Designing a nanobody against a Xanthomonas DUF6881 protein

An isoleucine projects from a helix of the target, a DUF6881 domain-containing protein from Xanthomonas, into a group of aromatic side chains on the starting nanobody. Beside that helix lie strands bearing both hydrophobic and charged residues. All structures and outcomes here come from modelling, and none has been checked by experiment.

Target sequence: MKYIDVEWKHQNIDEPTRLVLELDHHRCEIRKLEFFLDGKVGFATRHINSPGTELSSTAIPPLAEVNQSSEFNGVCISAQIFESLWAAHAPVKA

Starting nanobody: DVQLVESGGGLVQPGGSLRLSCAASGRTLGMDDTGWFRQAPGKEREFVVAIYDNGRRLDAVSLEGRFTISRDNAKNTVYLQINSLRPEDTAVYYCASWKSERDDDDDDYGHIDYWGQGTLVTVSS

Co-folded model of the target and the binder:
Amino acid sequence: MKYIDVEWKHQNIDEPTRLVLELDHHRCEIRKLEFFLDGKVGFATRHINSPGTELSSTAIPPLAEVNQSSEFNGVCISAQIFESLWAAHAPVKA
Amino acid sequence: DVQLVESGGGLVQPGGSLRLSCAASGRTLGMDDTGWFRQAPGKEREFVVAIYDNGRRLDAVSLEGRFTISRDNAKNTVYLQINSLRPEDTAVYYCASWKSERDDDDDDYGHIDYWGQGTLVTVSS
Repeated sequence: MKYIDVEWKHQNIDEPTRLVLELDHHRCEIRKLEFFLDGKVGFATRHINSPGTELSSTAIPPLAEVNQSSEFNGVCISAQIFESLWAAHAPVKA
Repeated sequence: DVQLVESGGGLVQPGGSLRLSCAASGRTLGMDDTGWFRQAPGKEREFVVAIYDNGRRLDAVSLEGRFTISRDNAKNTVYLQINSLRPEDTAVYYCASWKSERDDDDDDYGHIDYWGQGTLVTVSS
């Protein structure tokens, strides 16, 4: 499993400004948090999600490729950081 | 060999501020990702804030920006500035560090490499 935290720099209230992702070894999303400019937080799993947030069906590019655009700043995070963020923002038992 | 030693905890009133320190030996913090966690009585240890070697800072959004991490490479020390303290901030605060890269394979790193012993912050009710 890989865990990433991606900052997305923009001013569109309808798109997330931070994405926190759990990825399988094919880089497909397993769990997702989306943070929005207005303070809303969306979540998604394979079984349940909040309105407006869904797992993507496509693999996430490597962070080196994502970070080539100046609007993104992604880092790898530990499983412990991911689980702490998940517990704080997603009231879903996996 | 590696030691992380937190200090600066104590008893404070609500609305007050504290600055915690984490001094490292046996390892240079400027070459690691470093962060703060906390554990309140009866709760799981939770992520507070981190600073990565590429300049990215992470925080737990639920803390509303009241927690700021900084690093002084000359002293091999990271700091946690805690402002607008609330009773729910009462916890043992832990410094942690980990390498940003994996050795040998592409599996997830999954865990924190080094932990301090913790420093207690008590916010009076």

Numbering runs sequentially along each chain, not by an antibody scheme. The nanobody's framework residues F37 and F47, with W98 of CDR3, pack on that isoleucine, target I81. In CDR2, Y52, R56 and L58 cover target V75, while R56 and D59 form salt bridges with target D5 and R18, respectively. Replacements are always in the nanobody, and each variant is compared with the parent sequence, the best design up to that point.

The variant with Y52L in CDR2 and Y109F in CDR3 is predicted to bind about as well as the parent sequence. Leucine keeps the packing on target V75 but cannot make the tyrosine's hydrogen bond to the backbone of target C76. Nanobody E101 gains a backbone hydrogen bond to C76, which may compensate. F109 stays on C76 and trades target I77 for K2. Neither replacement is kept.

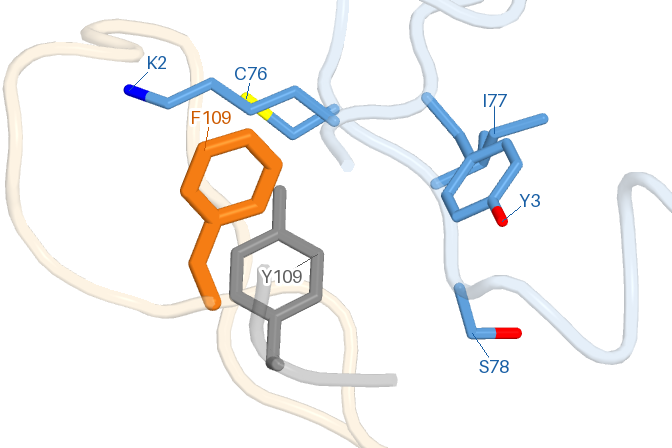
Y109F beside target K2, C76 and I77, with the old side chain gray, the new one orange and target residues blue. Dashes in these pictures mark polar contacts in a single prediction; the description keeps to bonds found in a majority of the models.

Combining D33W in CDR1 with E101R and D113M in CDR3 gives a variant predicted to bind far worse. None of the original residues has a steady target contact, and the model cannot place the new complex with confidence, so contacts offer no explanation. The variant is dropped.

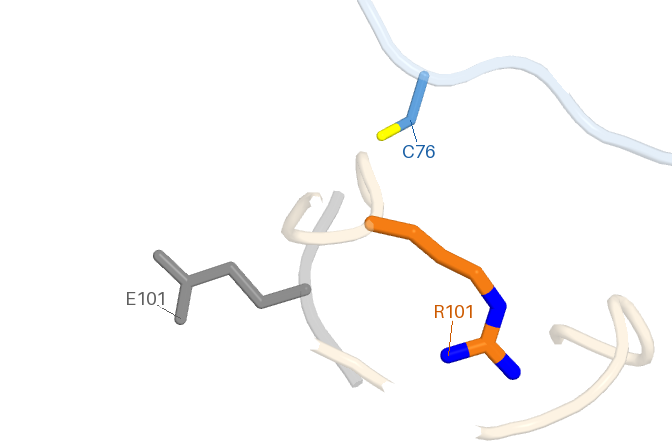
E101R with target C76.

With D59E in CDR2 and D106N in CDR3, the nanobody is predicted to bind worse. Both positions keep their backbone hydrogen bonds, to target R18 and K2 respectively. The longer glutamate, though still acidic, loses the salt bridge to R18, and framework W115 comes off target Q80. Either replacement could be responsible, and both are discarded.

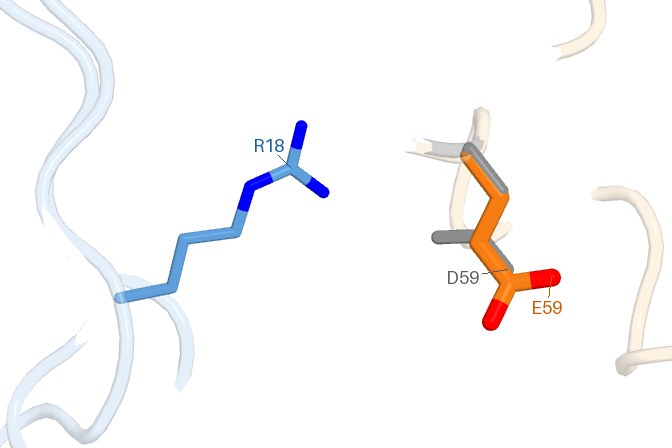
D59E with target R18.

M31I in CDR1, paired with Y109D, is predicted to bind better. Position 31 has no steady target contact before or after. Aspartate at 109 gives up the tyrosine's packing on target C76 and I77, while nanobody D103 now packs on C76. Removing the ring may let CDR3 settle differently, though the isoleucine could also contribute indirectly. Both replacements enter the parent sequence.

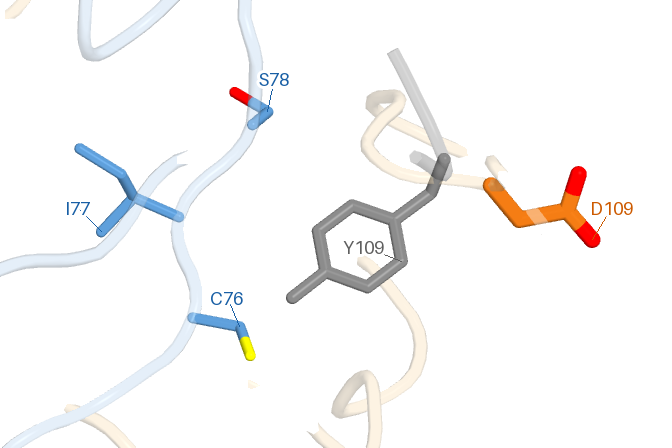
Y109D beside target C76, I77 and S78.

Predicted binding is essentially unchanged by D59S together with D105E in CDR3. Serine loses the salt bridge to target R18 but keeps the backbone hydrogen bond, E105 keeps the backbone bond to target K2, and framework V61 gains packing on target H89. The salt bridge appears dispensable here, so its loss alone is a doubtful explanation for the earlier D59E result. The parent sequence stands.

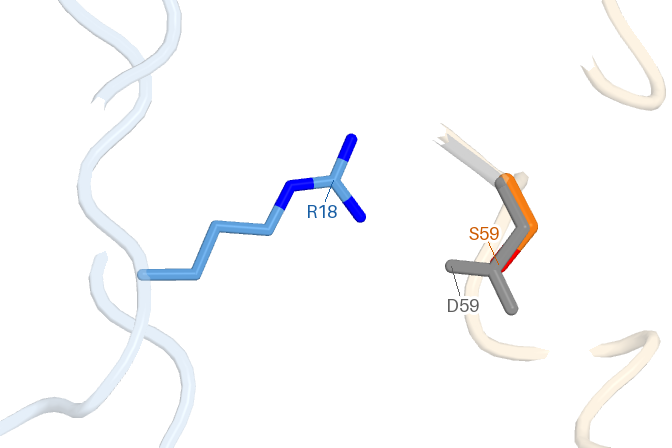
D59S with target R18.

The pair L58V and E101R is predicted to bind better than the parent sequence. The shorter valine stays on target D5 but leaves V75, and arginine packs on target C76 as glutamate did. The gains come at nanobody D103, which adds a backbone hydrogen bond to target R27 and packing on P62. The benefit may therefore lie in how CDR3 sits. Both replacements are carried forward.

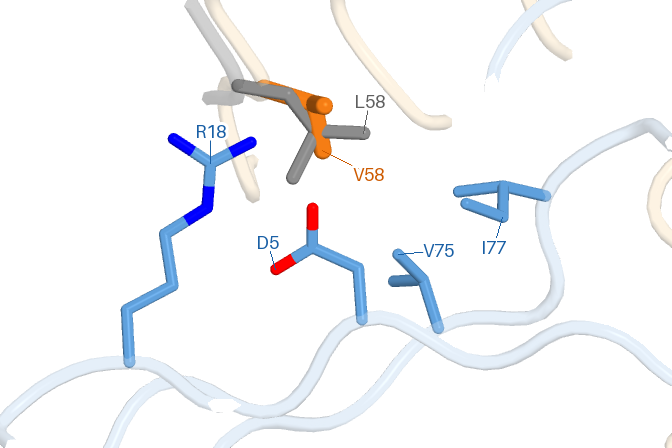
L58V among target D5, R18, V75 and I77.

A variant carrying V58I, R101A and D105S is also predicted to bind better. Isoleucine trades the valine's packing on target D5 for light contact with D5, R18, V75, I77 and I81. Alanine only grazes target C76, and serine preserves the backbone hydrogen bond to target K2, which needs no acidic side chain. Nanobody V61 gains packing on target H89. These modest changes do not single out a cause, and all three replacements join the parent sequence.

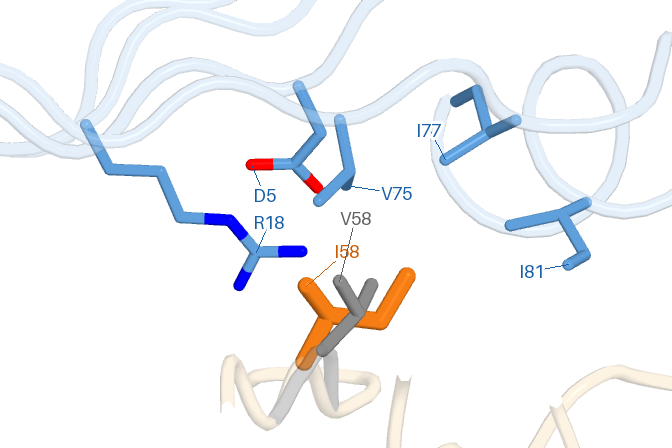
V58I among target D5, R18, V75, I77 and I81.

When L29S in CDR1 is combined with D33W and W98Q, predicted binding is far worse. Position 29 stays clear of the target. Glutamine at 98 leaves target I81 and only brushes S78, and although the new W33 packs on I81, it does not rescue the design. Nanobody N54 also loses a hydrogen bond to target N73, and R56 its packing on D5. The parent sequence is retained.

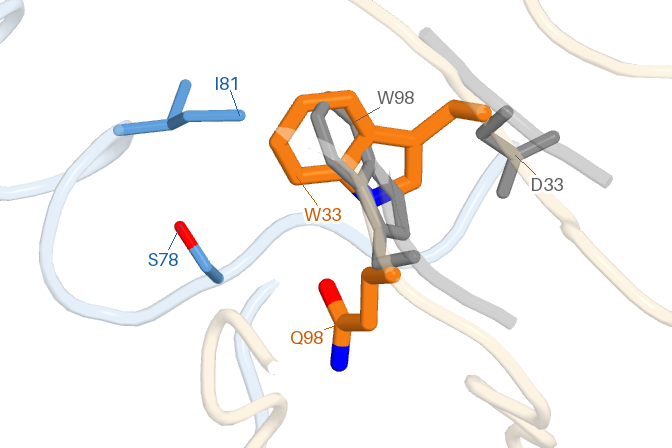
D33W and W98Q with target S78 and I81.

A101R with D113M is predicted to bind far worse. Arginine packs on target C76 again but brings its positive charge near target K2, and methionine, where aspartate had no steady contact, grazes target S78 and Q80. Nanobody F37 comes off Q80, and the backbone hydrogen bond and salt bridge to target R27 pass from nanobody D103 to D104. Since arginine at 101 was part of an earlier improvement, any cost it carries probably depends on its neighbors. Neither replacement is adopted.

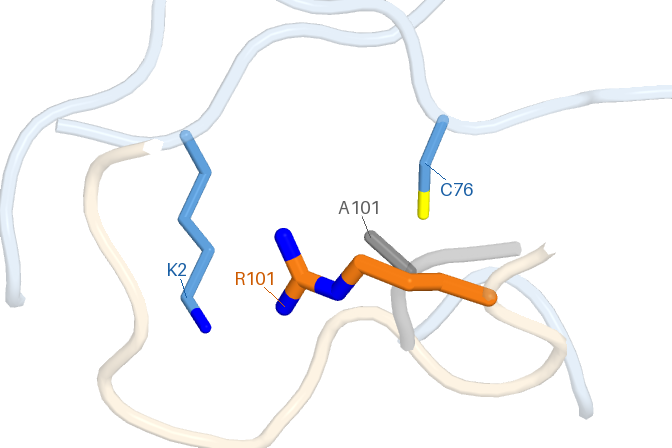
A101R with target K2 and C76.

The variant pairing W98Q with A101R is likewise predicted to bind far worse and is dropped. Q98 exchanges the packing on target I81 for a slight touch on S78, while R101 packs on C76. Nanobody Y52 loses its hydrogen bond to C76, and D104 again displaces D103 at target R27. A flexible polar amide is plausibly a poor substitute for an indole against isoleucine.

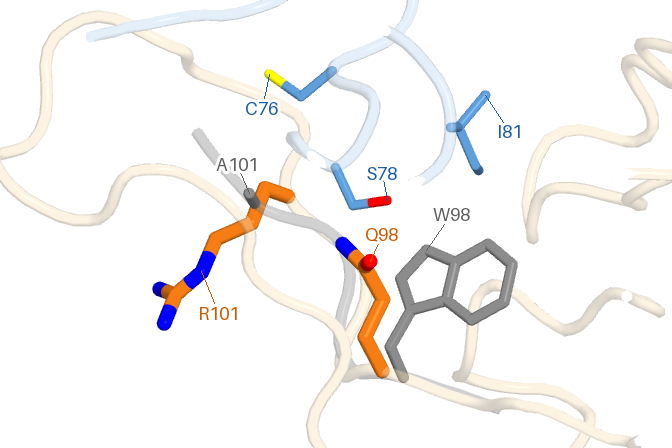
A101R and W98Q with target C76, S78 and I81.

D33W and A101R together give much worse predicted binding, and are not kept. W33 now packs on target V75, while R101 merely grazes C76. Nanobody Y52 loses both V75 and its hydrogen bond to C76, and F37 loses target I81, although I58 gains packing there. The bulky tryptophan may be competing for surface that other aromatics already cover.

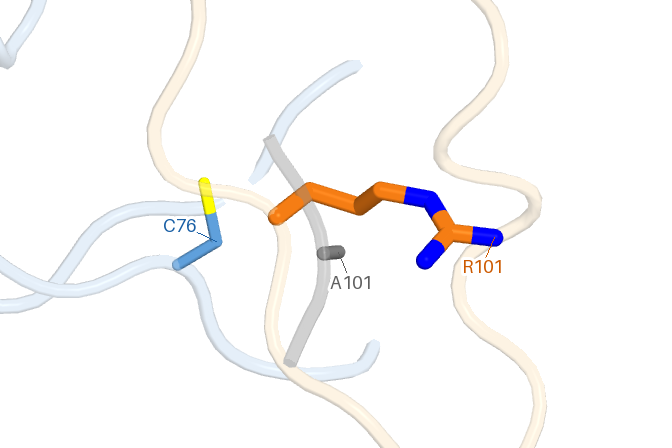
A101R with target C76.

With L29S and W98Q, the nanobody is predicted to bind far worse. S29 makes no steady contact. Q98 packs on target S78 and hydrogen bonds to its backbone, but leaves I81. Nanobody D59 loses its salt bridge, and D103 its backbone bond to target R27 and its packing on P62. The new polar contact seems not to repay these losses, and the parent sequence stays.

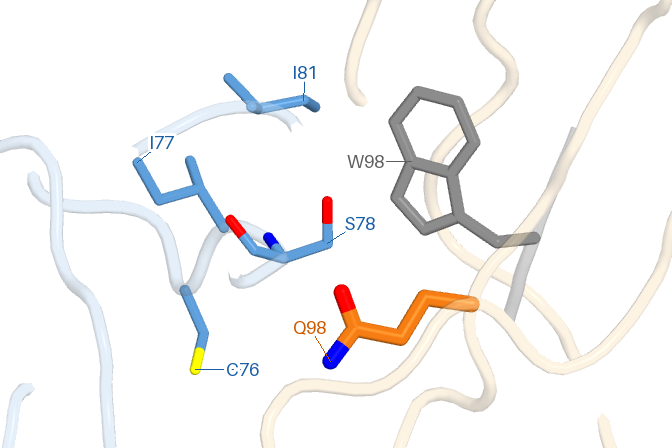
W98Q beside target C76, I77, S78 and I81.

W98Q alongside its CDR3 neighbor K99L is predicted to bind worse. Q98 has no steady target contact, while L99, unlike the lysine, makes a backbone hydrogen bond with target S78. Nanobody I112 also packs on S78, but D103 lets go of target R27 and P62. The contacts at S78 may soften the loss of the tryptophan, though not enough to keep the variant.

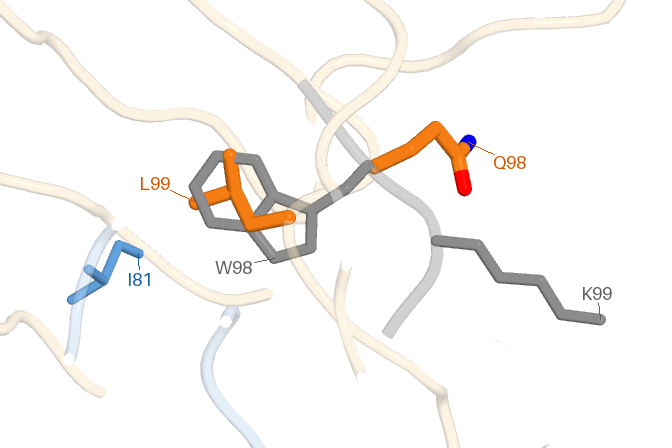
K99L and W98Q with target I81, the old nanobody laid onto the new pose.

For I58V, W98Q and D113M, the prediction is far worse binding. Valine keeps only light contact with target D5 and R18, Q98 leaves I81, and M113 packs on Q80. Nanobody F37 loses both Q80 and I81, suggesting that the aromatic cover on the helix is disrupted, and Y52 loses its hydrogen bond to target C76. This variant is discarded.

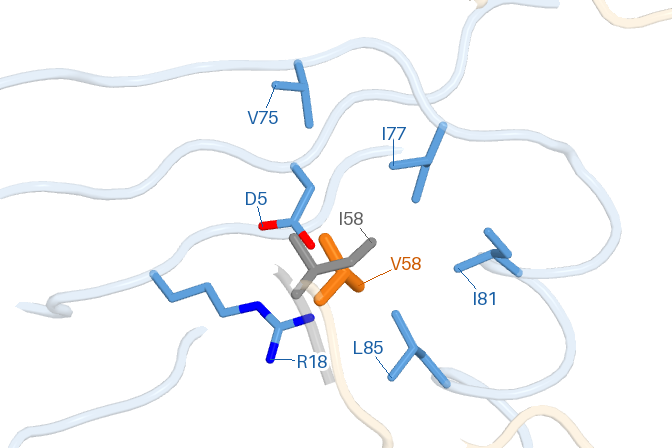
I58V among target D5, R18, V75, I77 and I81.

The combination of I58V with R102E and D113M in CDR3 is predicted to bind far worse and is set aside. V58 packs on target D5, E102 keeps the arginine's backbone hydrogen bond to target K2, and M113 grazes Q80. Hydrogen bonds are lost from nanobody Y52 to target C76, D103 to R27 and D108 to K2. Every variant with D113M fares badly, hinting that the aspartate supports the loop's shape, though it is never replaced alone.

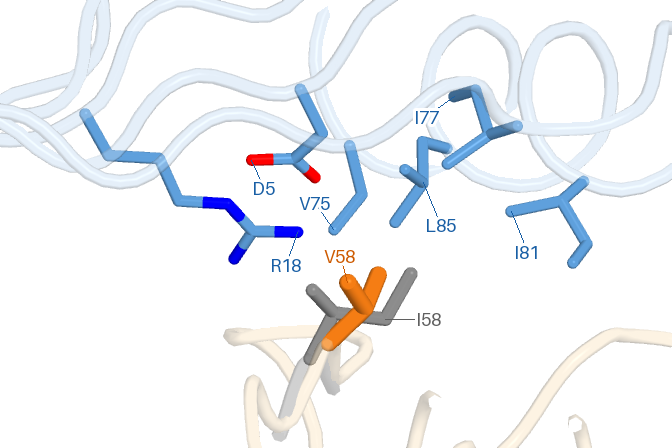
I58V beside target D5, R18, V75 and I77.

D53G in CDR2, with I58V and W98Q, is predicted to bind worse. Position 53 has no steady target contact in either form. V58 packs on target D5 and I77, while Q98 leaves I81 and only brushes C76, I77 and S78. Nanobody Y52 gains I77 but loses its hydrogen bond to C76, and D104 picks up a salt bridge to target R27. As with every W98Q variant, uncovering I81 is a plausible cost, and the parent sequence stands.

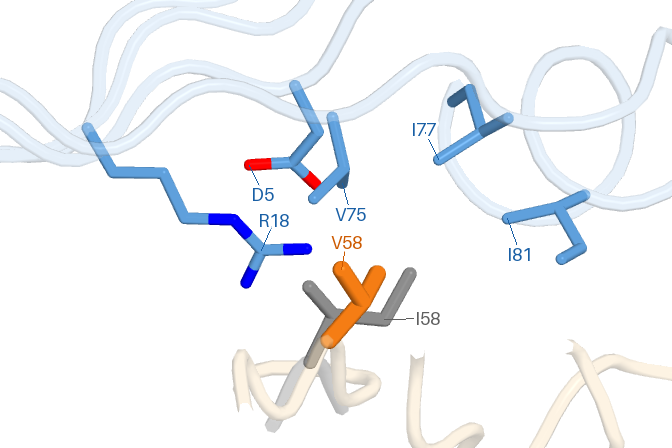
I58V with target D5, V75, I77 and I81.

The best design overall carries M31I, L58I, E101A, D105S and Y109D. It is predicted to bind far better than the starting nanobody, with a confidently modelled interface.

Final nanobody: DVQLVESGGGLVQPGGSLRLSCAASGRTLGIDDTGWFRQAPGKEREFVVAIYDNGRRIDAVSLEGRFTISRDNAKNTVYLQINSLRPEDTAVYYCASWKSARDDSDDDDGHIDYWGQGTLVTVSS

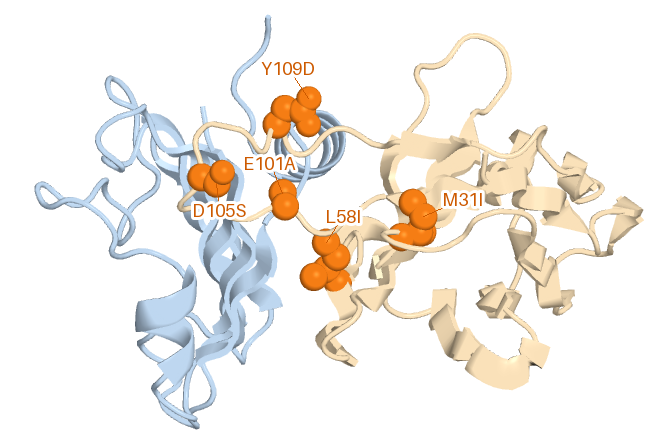
The final complex, target pale blue and nanobody pale orange, with side chains that differ from the start as orange spheres.

Against this target, the predictions favor aromatic cover for the helix: nanobody F37, F47 and W98 on target I81, with F37 and W115 on Q80. On the strands, the best design uses Y52 on target V75 and C76, N54 at N73, and R56 paired with D5. Leucine at 52 and serine at 59 appear tolerable in the combinations tried, and the favored sequence has a branched hydrophobic residue at 58.

In CDR3, the models favor an aspartate at 103 that pairs with target R27 and rests on P62, L63 and C76, with backbone hydrogen bonds from 102, 105 and 108 to target K2. Small side chains suffice at 101 and 105, and 109 needs no aromatic ring. The predictions argue against glutamine at 98, tryptophan at 33, methionine at 113, and restoring arginine at 101 in the final loop, although each was tried only alongside other replacements.